# Changing a nanobody's interface with an MmcQ/YjbR family protein

The target is the MmcQ/YjbR family DNA-binding protein from Pseudoclavibacter helvolus.

Target sequence: MALTPDERRLALTAGRLFGVMATKAGQESPHPLRAVPFEGGVAVFRAVRGGGMILVGDDESVMFRASSYTFDRALEEFSAGERTQVESFGRG

Starting nanobody, numbered sequentially along its chain: QVQLQESGGGLVQAGGSLRLSCAVSGISVSTAFLYWYRQAPGKQRELVAIISPSGVTYYADSAKGRFTISRDNTKNTVYLQMDNLKPEDTAVYYCNARRRRVDYWGQGTQVTVSS

Backbone model:
Amino acid sequence: MALTPDERRLALTAGRLFGVMATKAGQESPHPLRAVPFEGGVAVFRAVRGGGMILVGDDESVMFRASSYTFDRALEEFSAGERTQVESFGRG
Amino acid sequence: QVQLQESGGGLVQAGGSLRLSCAVSGISVSTAFLYWYRQAPGKQRELVAIISPSGVTYYADSAKGRFTISRDNTKNTVYLQMDNLKPEDTAVYYCNARRRRVDYWGQGTQVTVSS
Repeated sequence: MALTPDERRLALTAGRLFGVMATKAGQESPHPLRAVPFEGGVAVFRAVRGGGMILVGDDESVMFRASSYTFDRALEEFSAGERTQVESFGRG
Repeated sequence: QVQLQESGGGLVQAGGSLRLSCAVSGISVSTAFLYWYRQAPGKQRELVAIISPSGVTYYADSAKGRFTISRDNTKNTVYLQMDNLKPEDTAVYYCNARRRRVDYWGQGTQVTVSS
């Protein structure tokens, strides 16, 4: 695993949030996650069709985007300041 | 002061290969996030590949299994090896370095894939 310690920490945050979303939806937790660092944070993808992504900034802020978004678009929106409220991951 | 210069583009038949180079000055490729983008006529620019300072790579779905991003720290150069090229890969390819919220772009190199 070539992630730096800081990148790994950010990726774990995203993994925890994916877990919260799955539990609240009554779904089995998606098993494989893939982490891709970018300048300013880490993007974490669920390695399933339709899985979505969570971007986590160096400031630990987060943004969820559904799989209908390309990574390009998610990167652009995150850079522009778009974020997801952490509380919304646990609510239906 | 950061400068990026792409080279290696050209005309190639479908199924062929090209290796793009991006010579970088002003920053070390070993400590930077480096990206390849492409822009086809009439389309928006799209991300093709990323390489992180620690060597983690990402590829867009359209590039997976066919393209490889790499770097040579001695030459301070980033590469995009493109194999099994298809006409839909025809585009201007740009390398990009991002540092302290500033994007640095090369001028681009044209890749044209004929059927």

All structures and binding outcomes here are computed predictions, not experimental observations.

## Trial 1: Y35L+S52R

Problem: How does the starting nanobody, the first incumbent, fare with Y35L+S52R in CDR1 and CDR2?

Solution: It ranks far worse, with no reliable binding pose. Binder Tyr35 hydrogen-bonds to the backbone of target Glu39, and binder Ser52 rests against target Pro37. Leucine's side chain cannot make that bond, and arginine may crowd the proline.

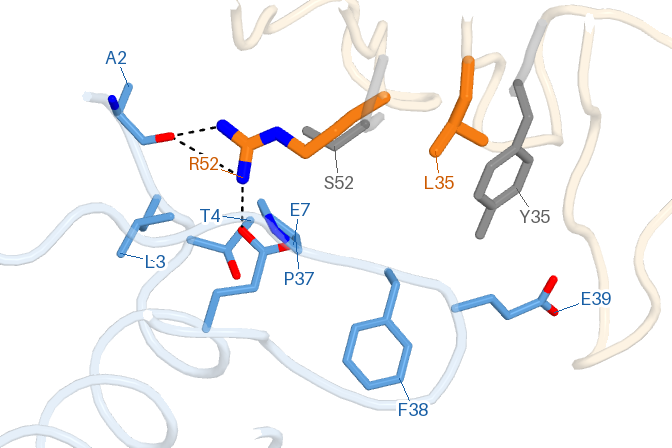
Y35L+S52R, with old side chains gray, new ones orange, and target residues including Pro37 and Glu39 blue. Here and below, any dashes link polar atoms that lie close in one sampled model; the description keeps to bonds found in a majority of the models.

## Trial 2: F33Y+I50T+R98H

Problem: What follows from F33Y+I50T+R98H, one change in each CDR?

Solution: The variant ranks far worse and cannot be placed confidently. In the incumbent, Phe33 lies against target Pro37, Phe38 and Glu39, Ile50 against target Phe71, and Arg98 against target Glu39. Threonine sacrifices hydrophobic surface, and histidine sacrifices reach and most of the positive charge, but no change is isolated.

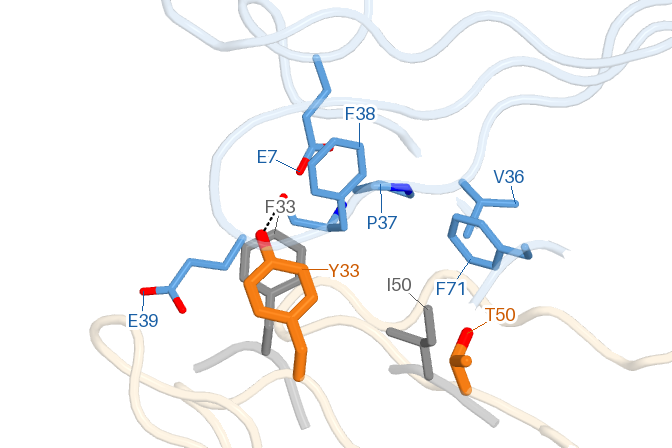
F33Y+I50T beside target Pro37, Phe38, Glu39 and Phe71.

## Trial 3: F33W+V56Y

Problem: F33W+V56Y enlarges side chains in CDR1 and CDR2. How does it rank?

Solution: Far worse, and its placement is uncertain. Binder Phe33 and Val56 both meet target Pro37, with the valine also reaching target Ala2. Larger rings may not fit together around the proline.

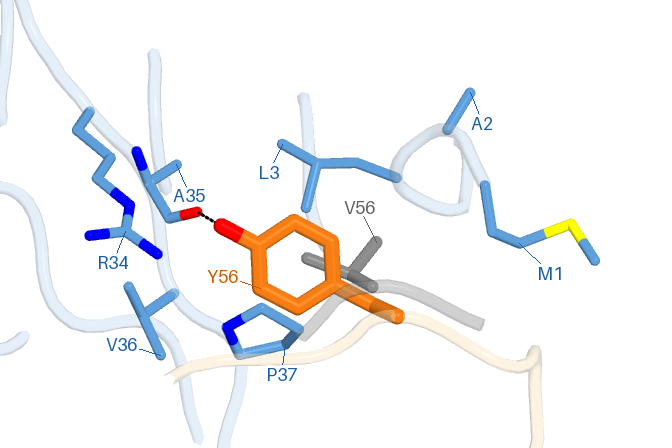
V56Y near target Ala2, Leu3 and Pro37.

## Trial 4: V56Y+R98N

Problem: What does V56Y+R98N do in CDR2 and CDR3?

Solution: It ranks far worse, leaving the new contacts unknown. Tyrosine may be too bulky for the valine's place by target Ala2 and Pro37. Short, neutral asparagine may also be a poor substitute for arginine beside acidic target Glu39.

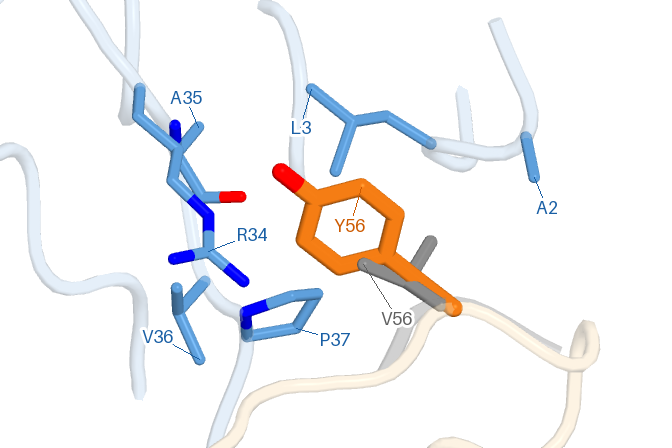
V56Y overlaid on the incumbent's pose, near target Ala2 and Pro37.

## Trial 5: F33D+Y58H

Problem: Where does F33D+Y58H, which makes CDR1 and CDR2 more polar, rank?

Solution: The pair ranks far worse, without a dependable pose. Aspartate replaces binder Phe33's ring with a negative charge that could repel target Glu39. Histidine offers less hydrophobic surface where binder Tyr58 meets target Val36 and Phe71.

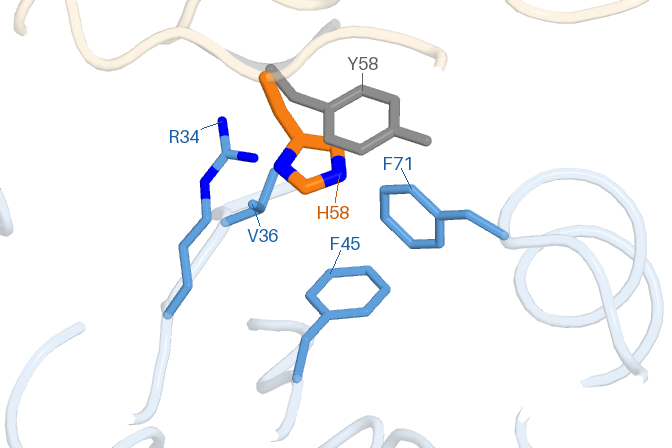
Y58H overlaid on the incumbent's pose, near target Val36, Phe45 and Phe71.

## Trial 6: V56I+R98H

Problem: Does V56I+R98H, in CDR2 and CDR3, help or hurt?

Solution: The design ranks far worse, and its position on the target is unresolved. Isoleucine adds just one carbon near target Pro37, while histidine probably weakens the contact with target Glu39. R98H also appears in trial 2, which makes it a suspect without proving the case.

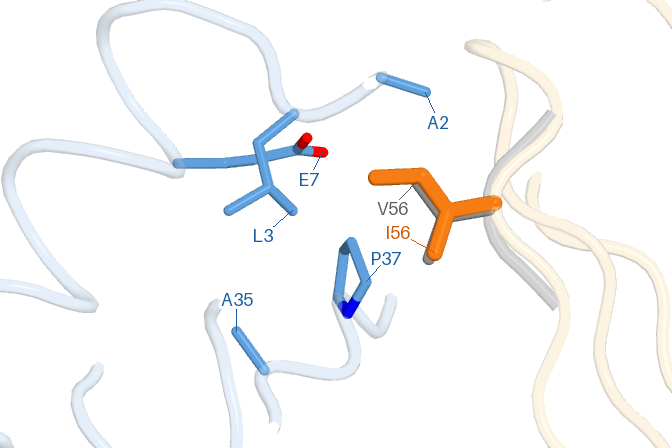
V56I overlaid on the incumbent's pose, near target Leu3 and Pro37.

## Trial 7: S54A+Y58V+Y59N

Problem: How does CDR2 respond to the smaller side chains of S54A+Y58V+Y59N?

Solution: This variant ranks far worse and lacks a trustworthy pose. The incumbent's Ser54 hydrogen-bonds to the backbone of target Ala2, its Tyr58 covers target Val36 and Phe71, and its Tyr59 only grazes target Arg34. Losing the serine hydroxyl or the ring at 58 could explain the drop.

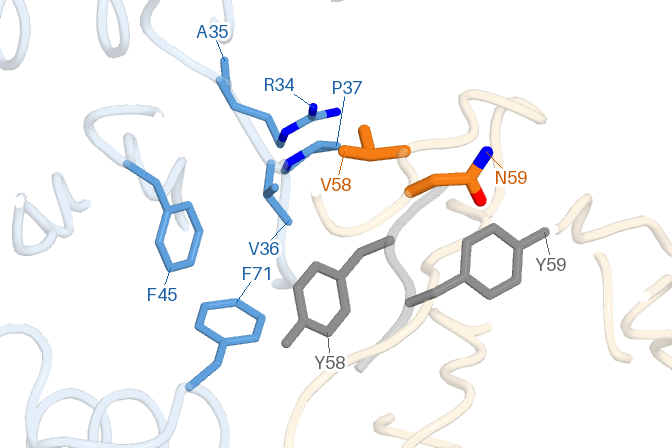
Y58V+Y59N near target Arg34, Val36 and Phe71.

## Trial 8: Y35G+V56I

Problem: What is the effect of Y35G+V56I in CDR1 and CDR2?

Solution: It ranks far worse, and no clear arrangement emerges. Glycine removes the side chain that bonds to target Glu39's backbone and may loosen the nanobody locally. As in trial 1, losing binder Tyr35 is a plausible cause, though isoleucine's effect near target Pro37 cannot be separated.

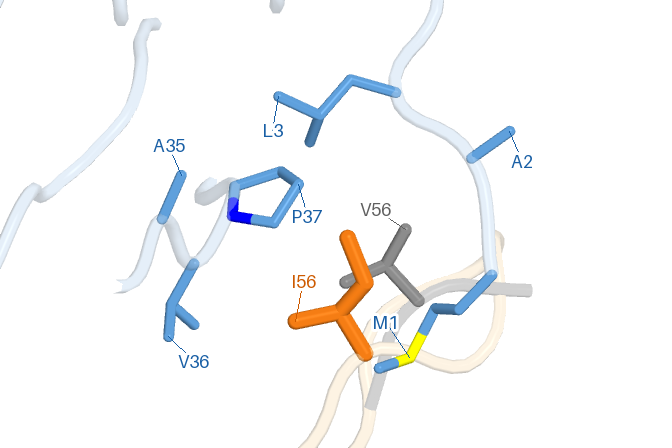
V56I beside target Ala2, Leu3 and Pro37.

## Trial 9: F33Y+I50L

Problem: How does F33Y+I50L, in CDR1 and CDR2, compare with the incumbent?

Solution: It ranks better and becomes the incumbent. Binder Tyr33 keeps phenylalanine's contacts with target Pro37, Phe38 and Glu39. Where binder Ile50 presses on target Phe71, leucine lightly brushes target Val36, Pro37, Phe38 and Phe71. Its different branching may suit this hydrophobic patch, although either change could supply the gain. F33Y is evidently tolerable here, shifting suspicion in trial 2 toward its partners.

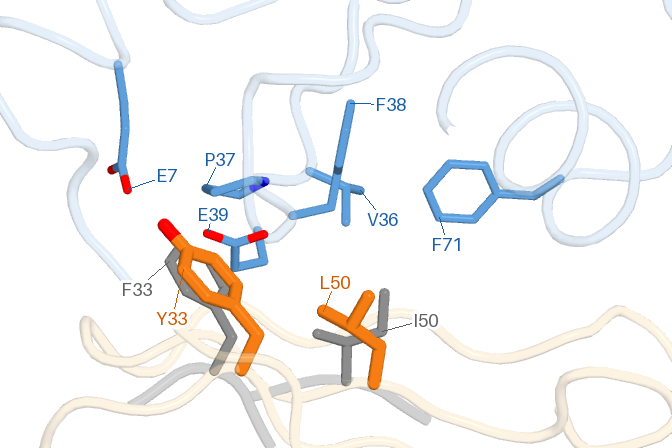
F33Y+I50L beside target Val36, Pro37, Phe38, Glu39 and Phe71.

## Trial 10: S52P+V56N+R98F

Problem: With F33Y+I50L carried forward, what does S52P+V56N+R98F do in CDR2 and CDR3?

Solution: The result ranks far worse, with no credible pose. The incumbent's Ser52 and Val56 meet target Pro37, the valine now touching target Met1 too. Proline may distort the loop, asparagine brings polarity to a hydrophobic contact, and phenylalanine removes the positive charge beside target Glu39.

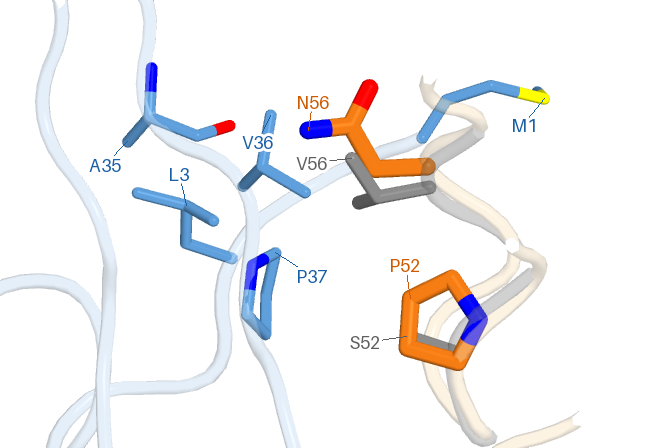
S52P+V56N overlaid on the incumbent's pose, near target Met1 and Pro37.

## Trial 11: S52L+Y58E+R101Y

Problem: How does S52L+Y58E+R101Y, spanning CDR2 and CDR3, fare?

Solution: It ranks far worse, and its contacts cannot be assigned. Binder Tyr58 sits against target Val36, Phe45 and Phe71, probably a poor setting for charged glutamate. Leucine may crowd target Pro37. Binder Arg101 bonds to target Glu39 through its own backbone, which tyrosine could in principle also do.

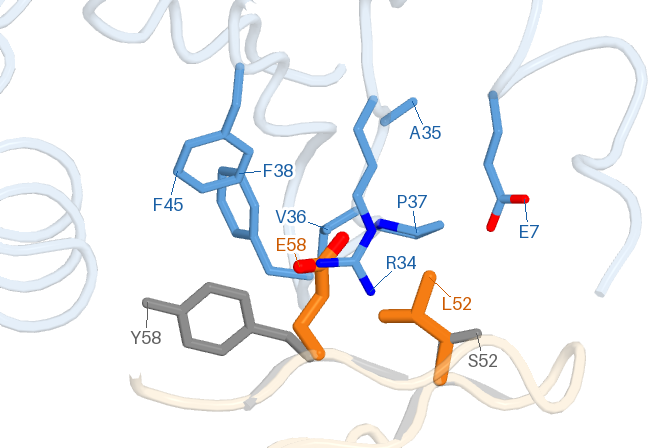
S52L+Y58E overlaid on the incumbent's pose, near target Val36, Pro37 and Phe45.

## Trial 12: L50I+V56T

Problem: L50I+V56T roughly preserves side-chain sizes in CDR2. What happens?

Solution: The pair ranks far worse and has no convincing placement. Restoring isoleucine may undo binder Leu50's broad, light contact around target Phe71. Threonine swaps a valine methyl for a hydroxyl beside target Met1 and Pro37, where polarity may be unwelcome.

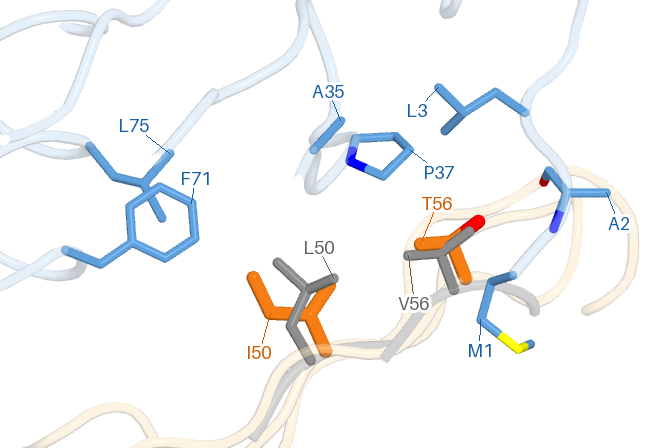
L50I+V56T near target Met1, Pro37 and Phe71.

## Trial 13: L50I+R98Y

Problem: Where does L50I+R98Y, in CDR2 and CDR3, leave the design?

Solution: It ranks far worse, with the pose in doubt. The nanobody again gives up the leucine near target Phe71, and a rigid, neutral ring replaces the flexible, positive arginine against target Glu39. Either loss could matter.

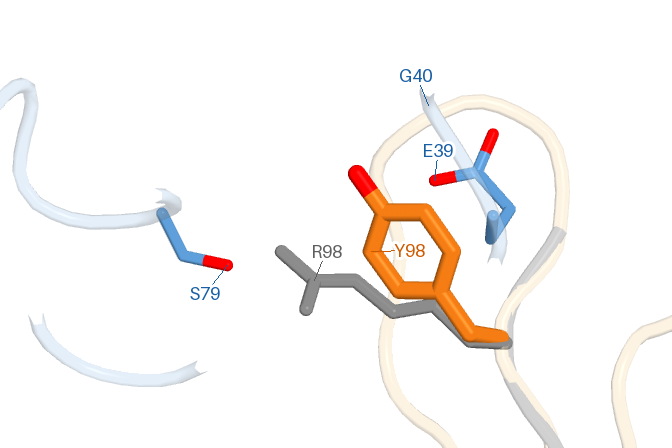
R98Y overlaid on the incumbent's pose, near target Glu39, Gly40 and Ser79.

## Trial 14: L34M+R101G+D103S

Problem: What comes of L34M+R101G+D103S in CDR1 and CDR3?

Solution: This design ranks better and takes over as incumbent. Binder positions 34 and 103 make no consistent target contact before or after. Binder Gly101 keeps arginine's backbone hydrogen bond to target Glu39, so that bond needs no side chain at 101. The contacts do not explain the gain.

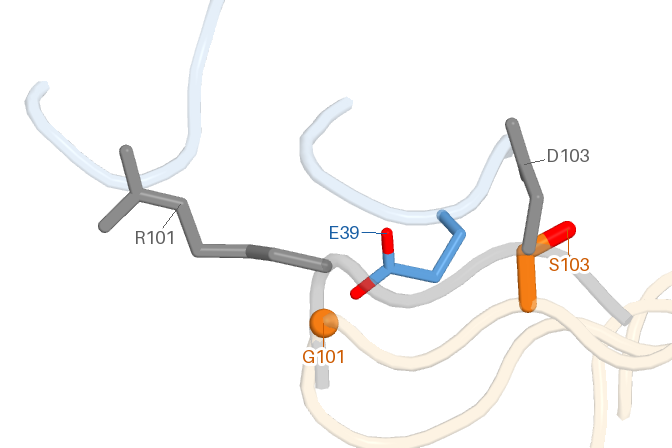
R101G+D103S near target Glu39.

## Trial 15: L50R+R99H

Problem: With L34M+R101G+D103S retained, how does L50R+R99H in CDR2 and CDR3 rank?

Solution: Far worse, with no reliable model of the complex. Binder Leu50 skims target Val36, Pro37 and Phe71, a nonpolar patch where burying arginine would probably be costly. Binder Arg99 only grazes target Glu39, though its replacement may contribute.

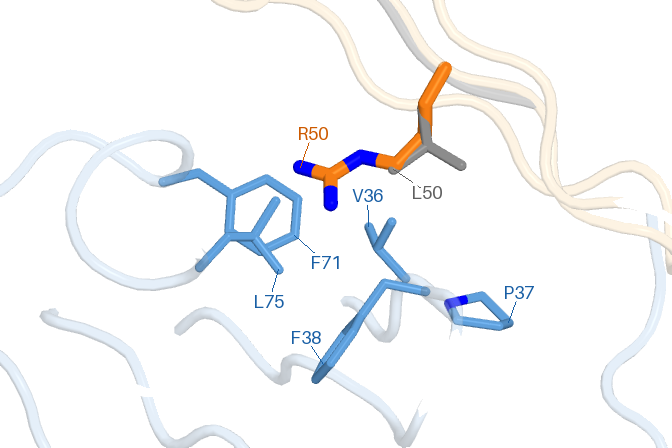
L50R overlaid on the incumbent's pose, near target Val36, Pro37 and Phe71.

## Trial 16: Y33T+V56Y

Problem: Y33T+V56Y removes a ring from CDR1 and adds one to CDR2. What is the outcome?

Solution: The variant ranks far worse, and its orientation is uncertain. Threonine probably cannot span target Pro37, Phe38 and Glu39 as binder Tyr33 does. Tyrosine may again be oversized for the valine's place beside target Met1 and Pro37.

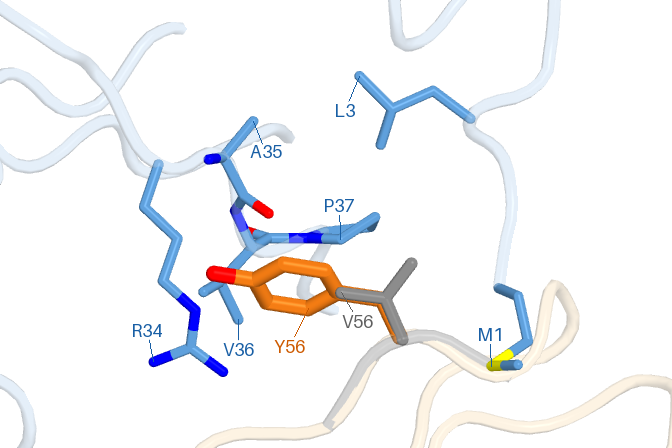
V56Y overlaid on the incumbent's pose, near target Met1, Leu3 and Pro37.

## Trial 17: Y58I+R98L

Problem: What happens when Y58I+R98L puts aliphatic side chains into CDR2 and CDR3?

Solution: It ranks far worse and yields no dependable contacts. Isoleucine is hydrophobic but lacks the ring that binder Tyr58 sets against target Val36, Phe45 and Phe71. Leucine cannot complement target Glu39's charge as arginine can. Both differences may count.

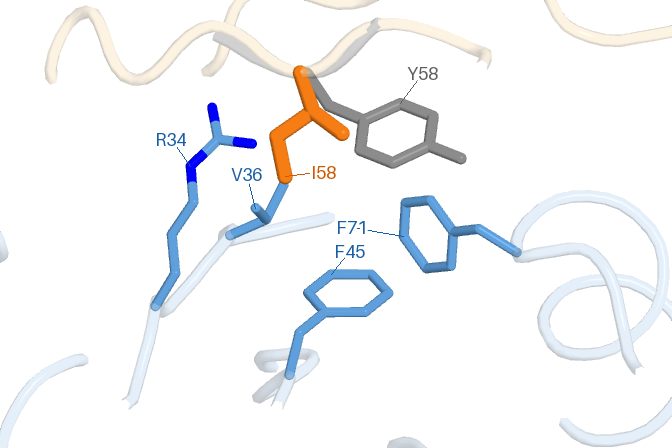
Y58I overlaid on the incumbent's pose, near target Val36, Phe45 and Phe71.

## Trial 18: Y33F+V56I

Problem: How does the incumbent respond to Y33F+V56I in CDR1 and CDR2?

Solution: The variant ranks better and replaces it. Binder Phe33 retains tyrosine's contacts with target Pro37, Phe38 and Glu39. Binder Ile56 still meets target Pro37 but exchanges valine's contact with target Met1 for target Leu3. A better hydrophobic fit may outweigh the accompanying loss of a hydrogen bond from binder Ser54 to target Glu7, though neither change is isolated. V56I also appears in trials 6 and 8, so those drops probably reflect its partners or the earlier background.

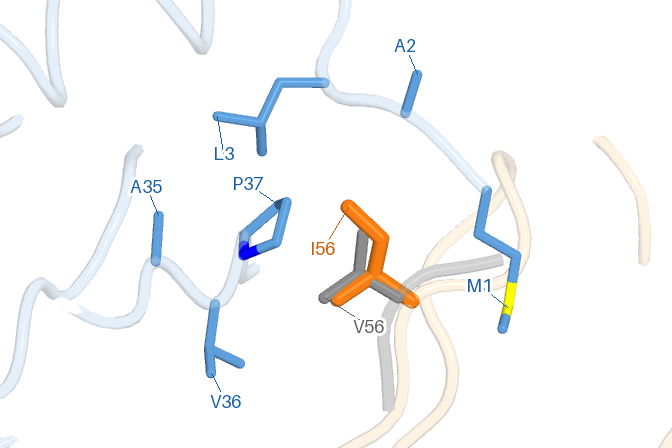
V56I beside target Met1, Leu3 and Pro37.

## Trial 19: F33R+I56Y+T57L

Problem: With Y33F+V56I kept, what does F33R+I56Y+T57L do in CDR1 and CDR2?

Solution: It ranks far worse and cannot be positioned reliably. Arginine might attract target Glu39, but it gives up the ring lying along target Pro37 and Phe38. Tyrosine may crowd target Leu3 and Pro37. Binder Thr57 only brushes target Val36, so leucine's role is unclear.

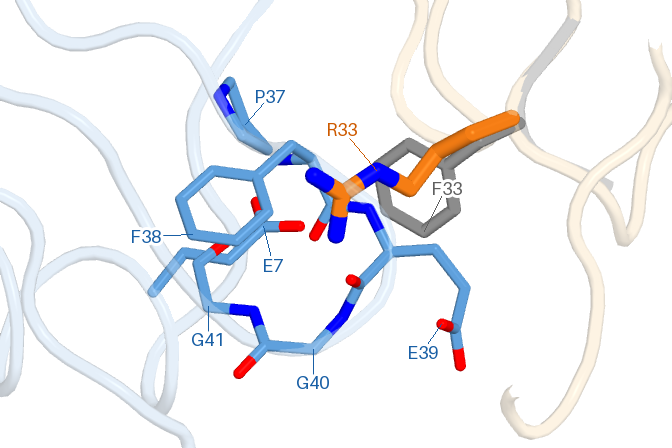
F33R overlaid on the incumbent's pose, near target Pro37, Phe38 and Glu39.

## What this target wants from a binder

The overall best is the design from trial 18. It carries L34M+I50L+V56I+R101G+D103S, ranks far better than the start, and has a confidently predicted interface.

Final nanobody: QVQLQESGGGLVQAGGSLRLSCAVSGISVSTAFMYWYRQAPGKQRELVALISPSGITYYADSAKGRFTISRDNTKNTVYLQMDNLKPEDTAVYYCNARRRGVSYWGQGTQVTVSS

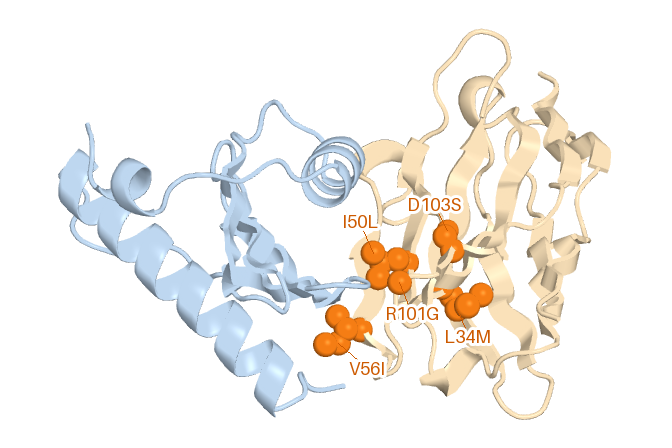
The final complex, with the target pale blue, the binder pale orange, and side chains that differ from the start as orange spheres.

The predictions favor hydrophobic cover for the target's Val36–Phe38 strand and helical Phe71. On the binder, that means phenylalanine or tyrosine at 33 along the strand, Leu50 against target Val36 and Phe71, and Tyr58 against target Val36, Phe45 and Phe71. Small binder Ser52 and aliphatic binder Ile56 flank target Pro37. The binder's framework Leu47, never varied, contacts target Phe71 and Asp72 and hydrogen-bonds to the latter through its own backbone.

Target Glu39 is the polar anchor. The favored designs meet it with binder Tyr35 bonding to its backbone, positive Arg98 alongside, and a backbone hydrogen bond from position 101, where glycine suffices.

The predictions disfavor binders that lose the rings at 33, 35 or 58, put polar residues at 50 or 56, place tyrosine at 56, or replace Ser52 or Arg98. Because every trial combines changes, these preferences remain inferences about individual positions.